# Pairing charges and covering nonpolar surface on a DUF2188 domain

This site on a DUF2188 domain-containing protein mixes acidic, basic and nonpolar side chains with exposed loop backbone. A binder must displace water from that surface while giving the covered polar groups new partners. All structures and binding effects here come from modelling, and none is an experimental result.

Target: MAKYDVYKDGEGDWTIVPEGQKIVAPVDVIAMNGAAAETLADVQRIATTKRAGFEANRTHVKSQAVVNRFGPYELAGTIEV

Starting antibody Fv: VH: DVQLQESGPGLVKPSQSLSLTCTVTGYDLEFGGKENWIRQFPGNKLEWMGYIKSGDKTYYNPSLKSRISITRDTSKNQFFLQLNSVTTEDTATYYCAIIIGNLEYWGQGTLVTVSA VL: DIVLTQSPTIMSVSPGEKVTLTCSASSSVSTNYLYWYQQKPGSSPKVWIYSASNLASGVPARFSGSGSGTSYSLTISSMEAEDAASYFCLQSNKYPFTFGGGTKLELK

Structure prediction before any mutation:
């Protein structure tokens, strides 16, 4: 099982980062729709029940990251998938 | 890799509507993101036009008021700009951009000329 | 609207010289929401510095950002030919998001 840190942005959407990566300098980012997932428990449930879609949406950072544009990005907790 | 491509007419007549499409590859828009439009005028001034987020909620630059509409169609993996009642002052290079989590990606831009 | 002023419009700098570009805001901007973009002819803008002082991935260490409130700066410790470009500041502290007018940096 892989662990992830889950952040909620100031617009209510989720930014999910593999454990051990910093949100300000991530290697991989997974976004999740805040209208589809209102709580951390929803994020956990969707990541588990729709694992293939969750993993396929993983976006690898190539050249730059933008942090706080829609901030604050607040740590909501962790999930295991 | 995530890529964005603007498309649409390069020439629009005054008083008509400007319509552009941004086609996204390498990312499924159904999973979320903030889809933005930015334009760059002759003389290089940049203007943020607006964005659409989860739940189809939109935020527009007040300078564009009711002239602007940003929508998306996740089944086509596309999002759209419509700007009504254009004048020659709307001549600009139009960029689409997406924020995925905290990552920003831009299209290459497309020039739209408003001329009689 | 928060107005960002970048002046002059064009700056010419010799190789190896220190460059300081400025961005003045009409009202206070939190450092978290102040960005710098680099744009070369024929390309879209690229985030160069985010949150006032953090270099985007791949940006050379000779670049730095600083400032707070209404006064922000981008500094190049030693001008290189590849640094010739237009530079724009952006604030996302208050809607609408606004860009500065840009400074074109040229190699003398």
């Amino acid at each position: 099982m892989a662990k992830y840190d889950v952040y909620k942005d100031g617009e209510g959407d989720w930014t999910i980062v593999p454990e051990g990566q910093k949100i300000v300098a991530p290697v991989d980012v997974i976004a999740m729709n805040g209208a589809a997932a209102e709580t951390l428990a929803d994020v956990q449930r969707i990541a588990t029940t729709k694992r293939a879609g969750f993993e396929a949406n993983r976006t690898h950072v190539k050249s730059q990251a933008v942090v706080n544009r829609f901030g604050p990005y607040e740590l909501a907790g962790t999930i295991e998938v | 890799d995530v890529q964005l491509q603007e498309s649409g007419p390069g020439l629009v007549k005054p008083s008509q509507s400007l319509s552009l499409t941004c086609t996204v590859t390498g990312y499924d828009l159904e999973f979320g993101g903030k889809e933005n439009w930015i334009r760059q005028f002759p003389g290089n001034k940049l203007e943020w036009m607006g964005y659409i987020k989860s739940g189809d909620k939109t935020y527009y630059n007040p300078s564009l008021k009711s002239r602007i509409s940003i929508t998306r169609d996740t089944s086509k993996n596309q999002f759209f700009l419509q700007l009504n009642s254009v004048t020659t002052e709307d001549t600009a290079t139009y960029y689409c951009a997406i924020i995925i989590g905290n990552l920003e990606y831009w299209g290459q831009g497309t020039l739209v000329t408003v001329s009689a | 609207d928060i107005v960002l002023t970048q002046s002059p419009t064009i700056m010419s700098v010799s190789p190896g010289e220190k460059v300081t570009l400025t961005c003045s805001a009409s009202s206070s901007v939190s450092t978290n929401y102040l960005y710098w973009y680099q744009q070369k002819p024929g390309s879209s803008p690229k985030v160069w510095i985010y949150s006032a002082s953090n270099l985007a991935s791949g940006v050379p260490a000779r670049f730095s950002g600083s400032g707070s409130g209404t006064s922000y700066s981008l500094t190049i410790s030693s001008m290189e030919a590849e640094d010739a470009a237009s530079y724009f500041c952006l604030q996302s502290n208050k809607y609408p998001f606004t860009f500065g007018g840009g400074t074109k940096l040229e190699l003398k």

Binder residues are marked HC (heavy chain) or LC (light chain) and numbered sequentially along each chain. Unmarked residues belong to the target. Each mutant is built on, and compared with, the best design so far.

## The acidic patch and the flanking loops

The first mutant is HC Asn36→Phe + HC Lys53→Tyr + LC Tyr35→Trp. HC Asn36 has no steady contact, HC Lys53 salt-bridges Glu11, and LC Tyr35 hydrogen-bonds to the Val67 and Arg69 backbone. The predicted effect is negative. HC Phe36 reaches Phe70, but the other new rings only pack, so lost polar bonds may outweigh that gain.

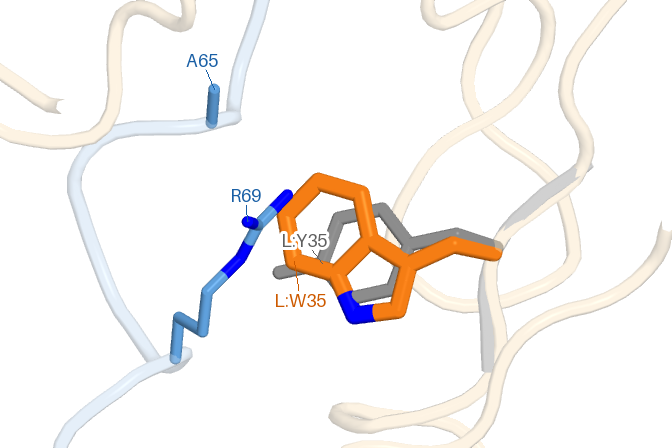
LC Tyr35→Trp near Ala65 and Arg69, with the old side chain gray, the new one orange and the target blue. Here and below, any dashes link polar atoms that lie close in one sampled model; only those that persist from model to model count as bonds in the text.

In HC Gly32→Pro + LC Ser51→Asp + LC Ser57→Lys, the glycine grazes Asn33, LC Ser51 bonds to Val67 and Asn68, and LC Ser57 pairs with the Ser63 backbone. Predicted affinity decreases sharply. The Val67 and Ser63 bonds vanish, as does HC Phe31's backbone bond to Asn33, which proline may distort.

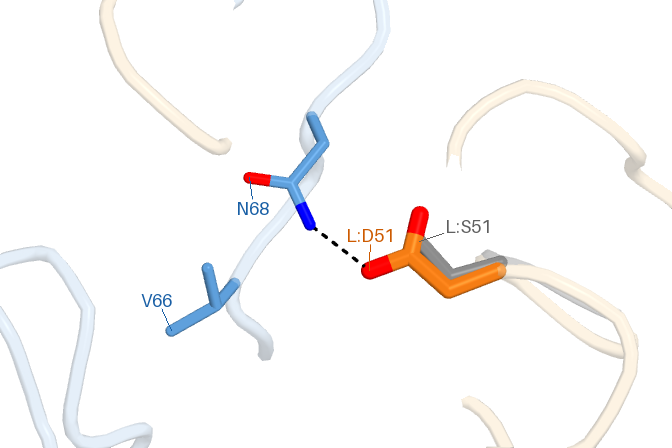
LC Ser51→Asp beside Val66 and Asn68.

Next comes HC Asp28→Leu + HC Asn36→Phe + HC Lys53→Arg + HC Leu103→Val. HC Asp28 skims Asn57, HC Asn36 lacks a partner, HC Lys53 holds Glu11, and HC Leu103 rests on Val29, Val61 and Ala65. This mutant comes out ahead in the prediction, and all four swaps are kept. HC Leu28 packs and backbone-bonds with Asn57, HC Phe36 meets Phe70, and HC Arg53 preserves the salt bridge. Added packing with that charge pair intact plausibly explains the gain.

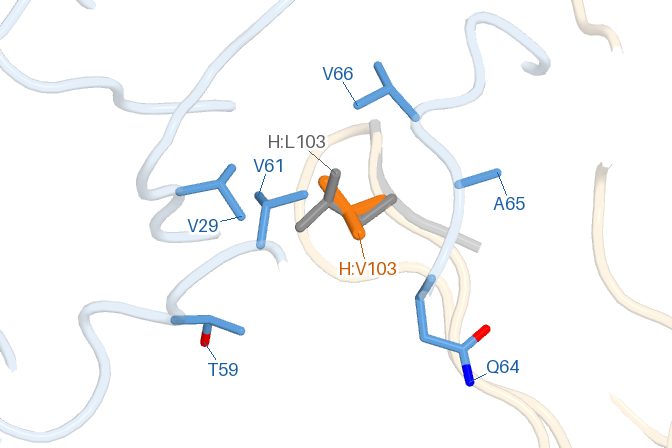
HC Leu103→Val among Val29, Val61 and Ala65.

HC Gly55→Thr + HC Ile100→Arg alters light contacts, with Asn33 and Ala35 for the glycine and with Val29, Ala31 and Thr59 for the isoleucine. It is expected to hurt badly. No reliable pose emerges, so crowding or a buried charge is only a guess.

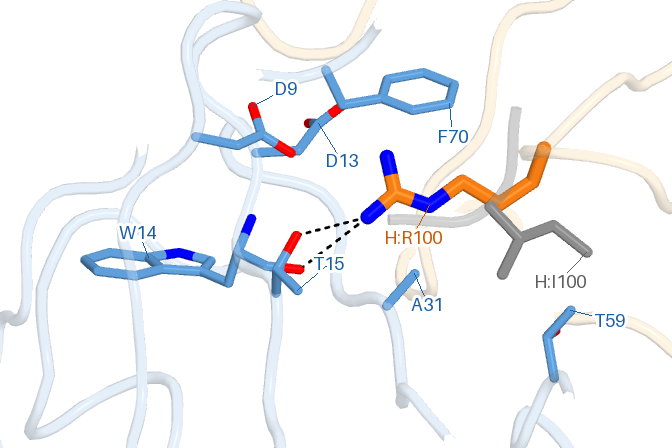
HC Ile100→Arg, with Asp9, Asp13, Ala31 and Thr59.

With HC Glu30→Asp + HC Ser54→Lys + HC Ile99→Thr, the outgoing residues respectively brush Lys50, bond to Asp13, and pack against Arg69 and Phe70. Predicted affinity decreases. HC Asp30 gains a Lys50 salt bridge, but HC Lys54 bonds to the Gly12 and Ala37 backbone instead of Asp13, and HC Thr99 leaves Arg69. Those losses may dominate.

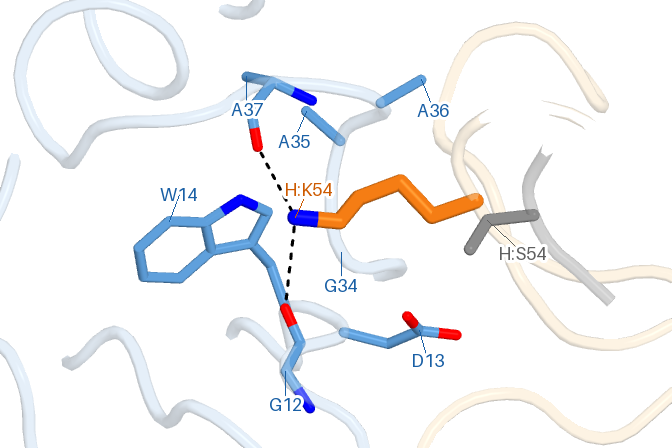
HC Ser54→Lys near Gly12, Asp13 and Ala37.

HC Leu28→Asp + HC Arg53→Lys restores starting residues where leucine contacts Asn57 and arginine salt-bridges Glu11. The mutant falls behind in the prediction. Both positions keep their backbone-mediated bonds but lose packing, and the salt bridge goes, suggesting that at least one of these side chains contributes.

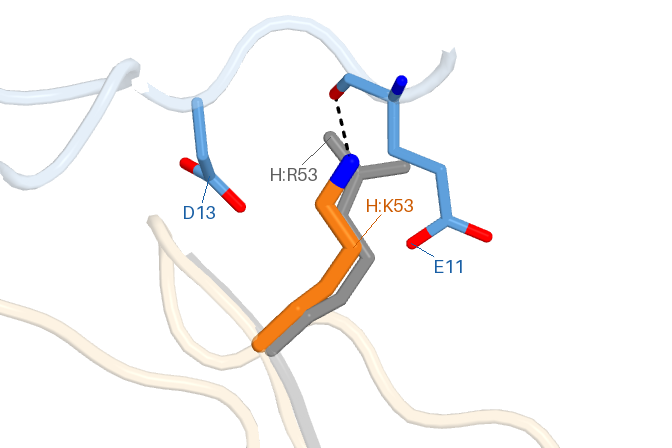
HC Arg53→Lys beside Glu11 and Asp13.

In HC Tyr27→Leu + HC Tyr51→Phe + HC Arg53→Tyr + HC Asn102→Asp, the first residue packs on Asn57, the middle pair bond to Glu11, and the asparagine bonds to the Ile23 and Val67 backbone. The predicted effect is strongly negative. The pose is uncertain, though removing Glu11's partners is a plausible cause.

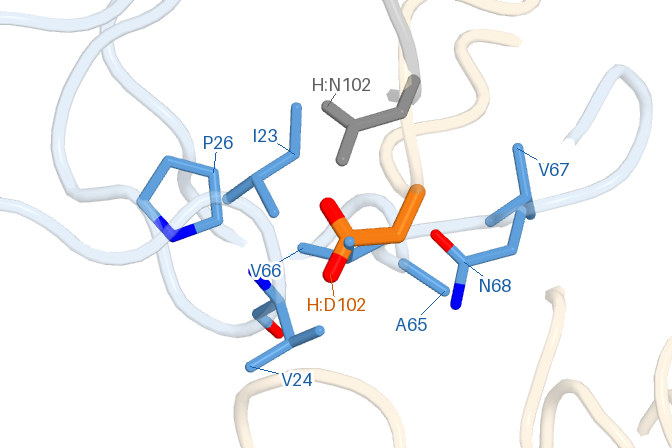
HC Asn102→Asp overlaid on the earlier pose, near Ile23 and Val67.

## Around Arg69, Phe70 and Asp13

LC Tyr35→Ile + LC Leu90→Asp replaces a tyrosine bonded to the Asn68 and Arg69 backbone and a leucine that hardly reaches Arg69. The pair is expected to help and is carried forward. LC Ile35 packs on Val67, while LC Asp90 salt-bridges Arg69. The new charge pair probably compensates for the tyrosine's bonds, though neither swap is tested alone.

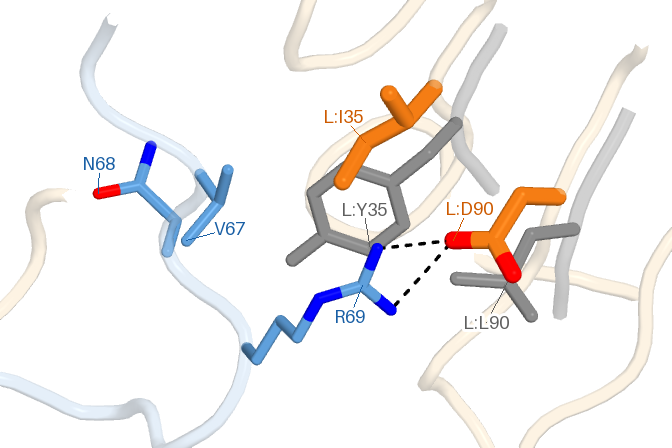
LC Tyr35→Ile + LC Leu90→Asp around Val67, Asn68 and Arg69.

Another mutant combines HC Lys34→Tyr + HC Ile99→Thr + HC Asn102→Asp + LC Phe97→Leu. The lysine bridges Asp9, Glu11 and Asp13, the asparagine bonds to Ile23 and Val67, and the others cover Arg69 and Phe70. It lands far behind in the prediction. Without a trustworthy pose, the lost positive charge is just one suspect.

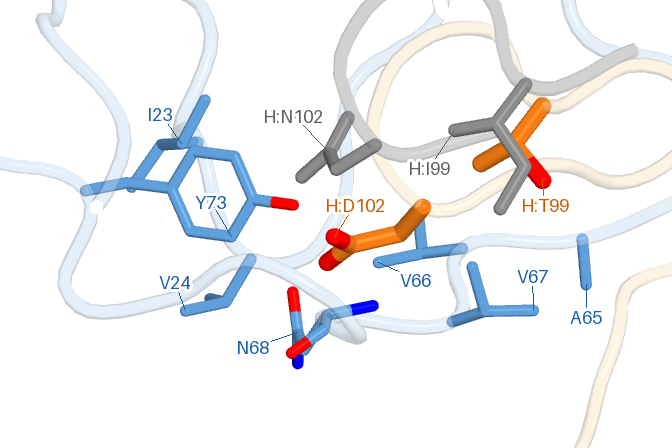
HC Asn102→Asp + HC Ile99→Thr overlaid on the earlier pose, with Ile23, Val67 and Tyr73.

HC Tyr51→Gly + HC Ser54→Tyr + HC Asn102→Leu changes side chains that hydrogen-bond to Glu11, Asp13 and the Ile23 backbone, respectively. Predicted affinity drops steeply. HC Gly51 loses contact, including with Phe70, and the other side chains merely pack. Packing seems a poor substitute for these bonds.

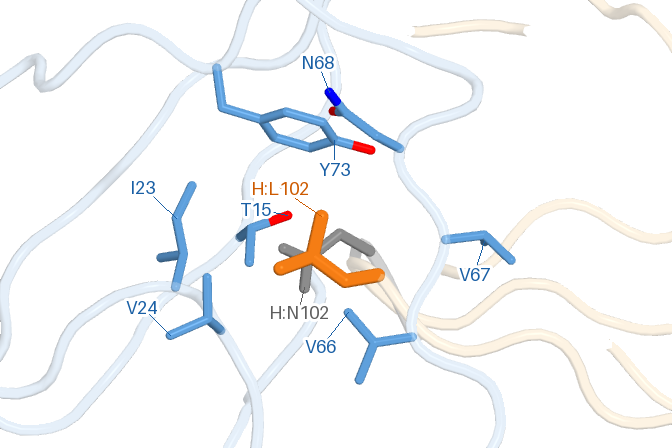
HC Asn102→Leu near Ile23, Val67 and Tyr73.

In HC Leu28→Gln + HC Glu30→Tyr + HC Ser54→Asn, the leucine contacts Asn57, the glutamate now salt-bridges Lys50, and the serine bonds to Asp13. The change is expected to hurt. HC Gln28 retains its contacts, but the Lys50 and Asp13 bonds give way to simple packing, the likely cost.

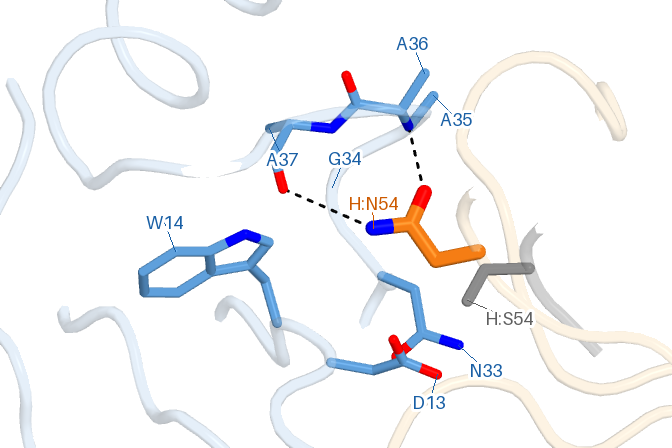
HC Ser54→Asn beside Asp13 and Asn33.

HC Glu30→Asp + HC Gly33→Ala + LC Phe97→Trp involves the Lys50 partner, a glycine grazing Ala31, and a ring against Arg69 and Phe70. Predicted affinity increases, and all three swaps stay. The salt bridge survives, HC Ala33 makes no steady contact, and LC Ser92 gains a bond to Arg69. Tryptophan's broader face may enclose Arg69 and Phe70 more fully.

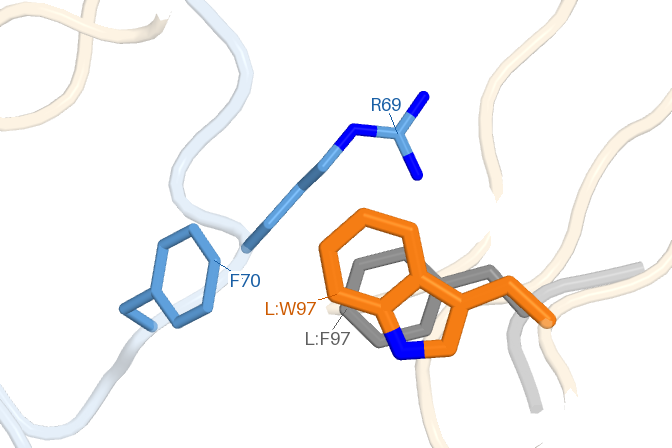
LC Phe97→Trp against Arg69 and Phe70.

## The rim and the valine patch

Consider HC Gly32→Tyr + LC Tyr33→Phe + LC Tyr50→Ser + LC Tyr95→Gln. The glycine skims Ala31 and Asn33, while the tyrosines bond to the Gly71 backbone, the Val24 backbone and Glu11, respectively. The predicted effect is roughly neutral, and the swaps are not kept. HC Tyr32 bonds to Asp13 and packs on Met32 and Asn33, perhaps offsetting the lost tyrosine bonds.

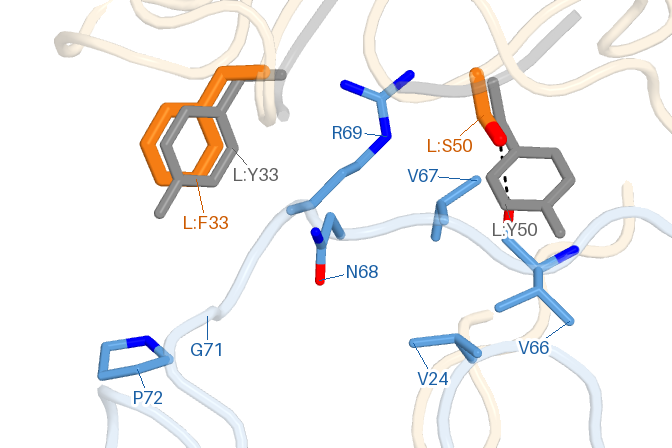
LC Tyr33→Phe + LC Tyr50→Ser near Val24, Val66, Arg69 and Gly71.

In HC Tyr27→Arg + HC Leu28→Ser + HC Ile100→Val + HC Val103→Ile, the first pair pack on Asn57, the isoleucine lightly touches Val29, and the valine sits on Val29, Val61 and Ala65. This mutant comes out behind in the prediction. HC Ile103 still meets the valines, but neither HC Arg27 nor HC Ser28 packs on Asn57, and the Lys50 salt bridge disappears. A loosened CDR-H1 may be responsible.

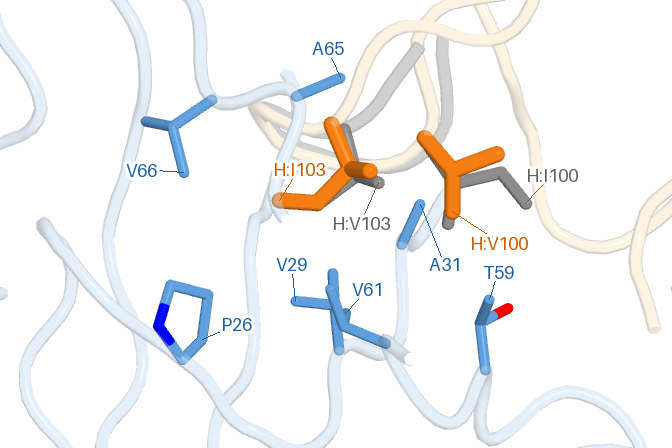
HC Val103→Ile + HC Ile100→Val near Val29, Thr59, Val61 and Val66.

HC Ile100→Ala + LC Ser92→Lys exchanges that lightly touching isoleucine and a serine bonded to Arg69. The predicted effect is heavily negative. HC Ala100 loses contact, and LC Lys92 lies against Arg69 without bonding. Like charges probably repel, and the alanine may leave a cavity.

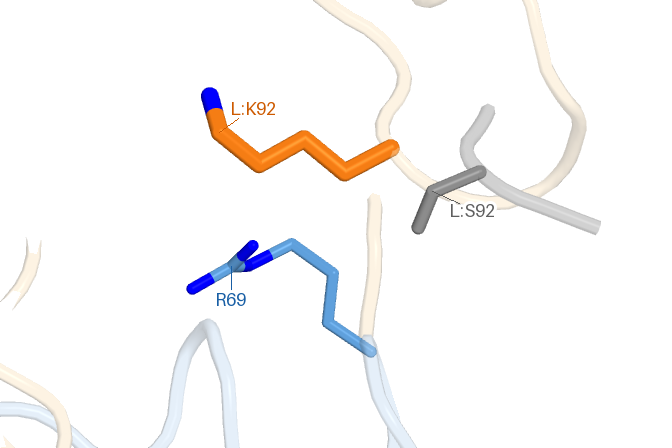
LC Ser92→Lys beside Arg69.

For HC Ser54→Asn + HC Val103→Ala + HC Glu104→Tyr, the outgoing residues bond to Asp13, cover the valine patch and salt-bridge Arg69, respectively. Predicted affinity falls a long way. HC Asn54 keeps the Asp13 bond this time, pointing suspicion at the lost Arg69 bridge and at HC Ala103, which reaches only Val61.

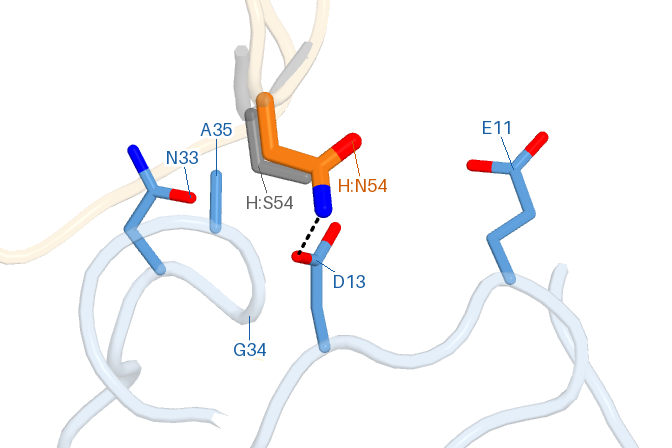
HC Ser54→Asn near Glu11, Asp13 and Asn33.

LC Tyr33→Arg + LC Tyr50→Met revisits the tyrosines bonded to the Gly71 and Val24 backbone. Predicted affinity is essentially unchanged, so the best design so far stands. LC Arg33 bonds to the Asn68, Arg69 and Gly71 backbone, possibly balancing the lost Val24 bond and LC Ser92's lost bond to Arg69. LC Met50 still packs on Val66.

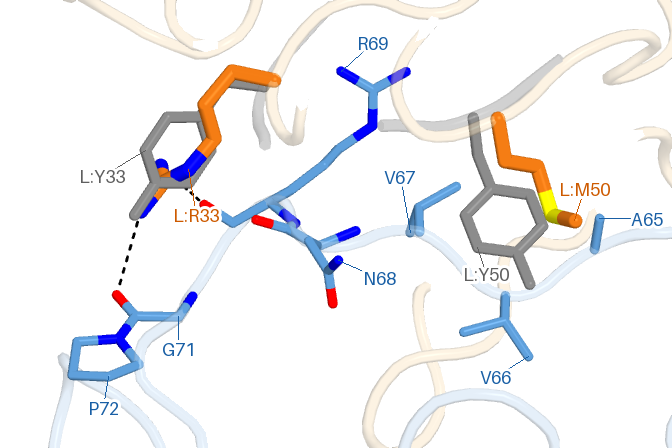
LC Tyr33→Arg + LC Tyr50→Met along Val66, Asn68, Arg69 and Gly71.

## What the site asks of a binder

The best design overall carries HC Asp28→Leu + HC Glu30→Asp + HC Gly33→Ala + HC Asn36→Phe + HC Lys53→Arg + HC Leu103→Val + LC Tyr35→Ile + LC Leu90→Asp + LC Phe97→Trp. It comes out far ahead of the start in the prediction, with a confidently modelled interface.

Final design: VH: DVQLQESGPGLVKPSQSLSLTCTVTGYLLDFGAKEFWIRQFPGNKLEWMGYIRSGDKTYYNPSLKSRISITRDTSKNQFFLQLNSVTTEDTATYYCAIIIGNVEYWGQGTLVTVSA VL: DIVLTQSPTIMSVSPGEKVTLTCSASSSVSTNYLIWYQQKPGSSPKVWIYSASNLASGVPARFSGSGSGTSYSLTISSMEAEDAASYFCDQSNKYPWTFGGGTKLELK

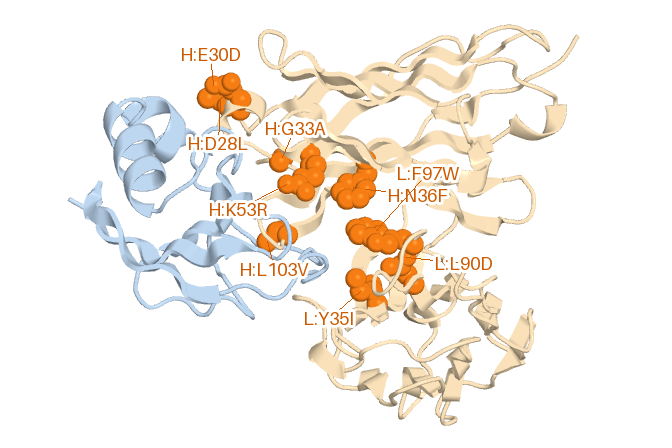
The final complex, with the target pale blue, the binder pale orange and changed side chains as orange spheres.

Swaps were made in groups, so individual roles remain inferences. The predictions favor meeting Asp9, Glu11 and Asp13 with cations at HC 34 and 53, supported by hydrogen bonds from HC Tyr51 and HC Ser54. Arg69 suits acids at HC 104 and LC 90, with a small hydroxyl at LC 92, and Lys50 suits an acid at HC 30.

Favored packing comes from aromatics at HC 36 and LC 97 and isoleucine at HC 99 around Phe70, from HC Tyr27 and HC Leu28 at Asn57, and from a branched aliphatic residue at HC 103 on Val29 and Val61. HC Asn102 supplies bonds to loop backbone, while LC 33 and 50 appear more tolerant.

The predictions argue against trading charge pairs for rings, placing lysine at LC 92 beside Arg69, and charging or greatly shrinking HC Ile100.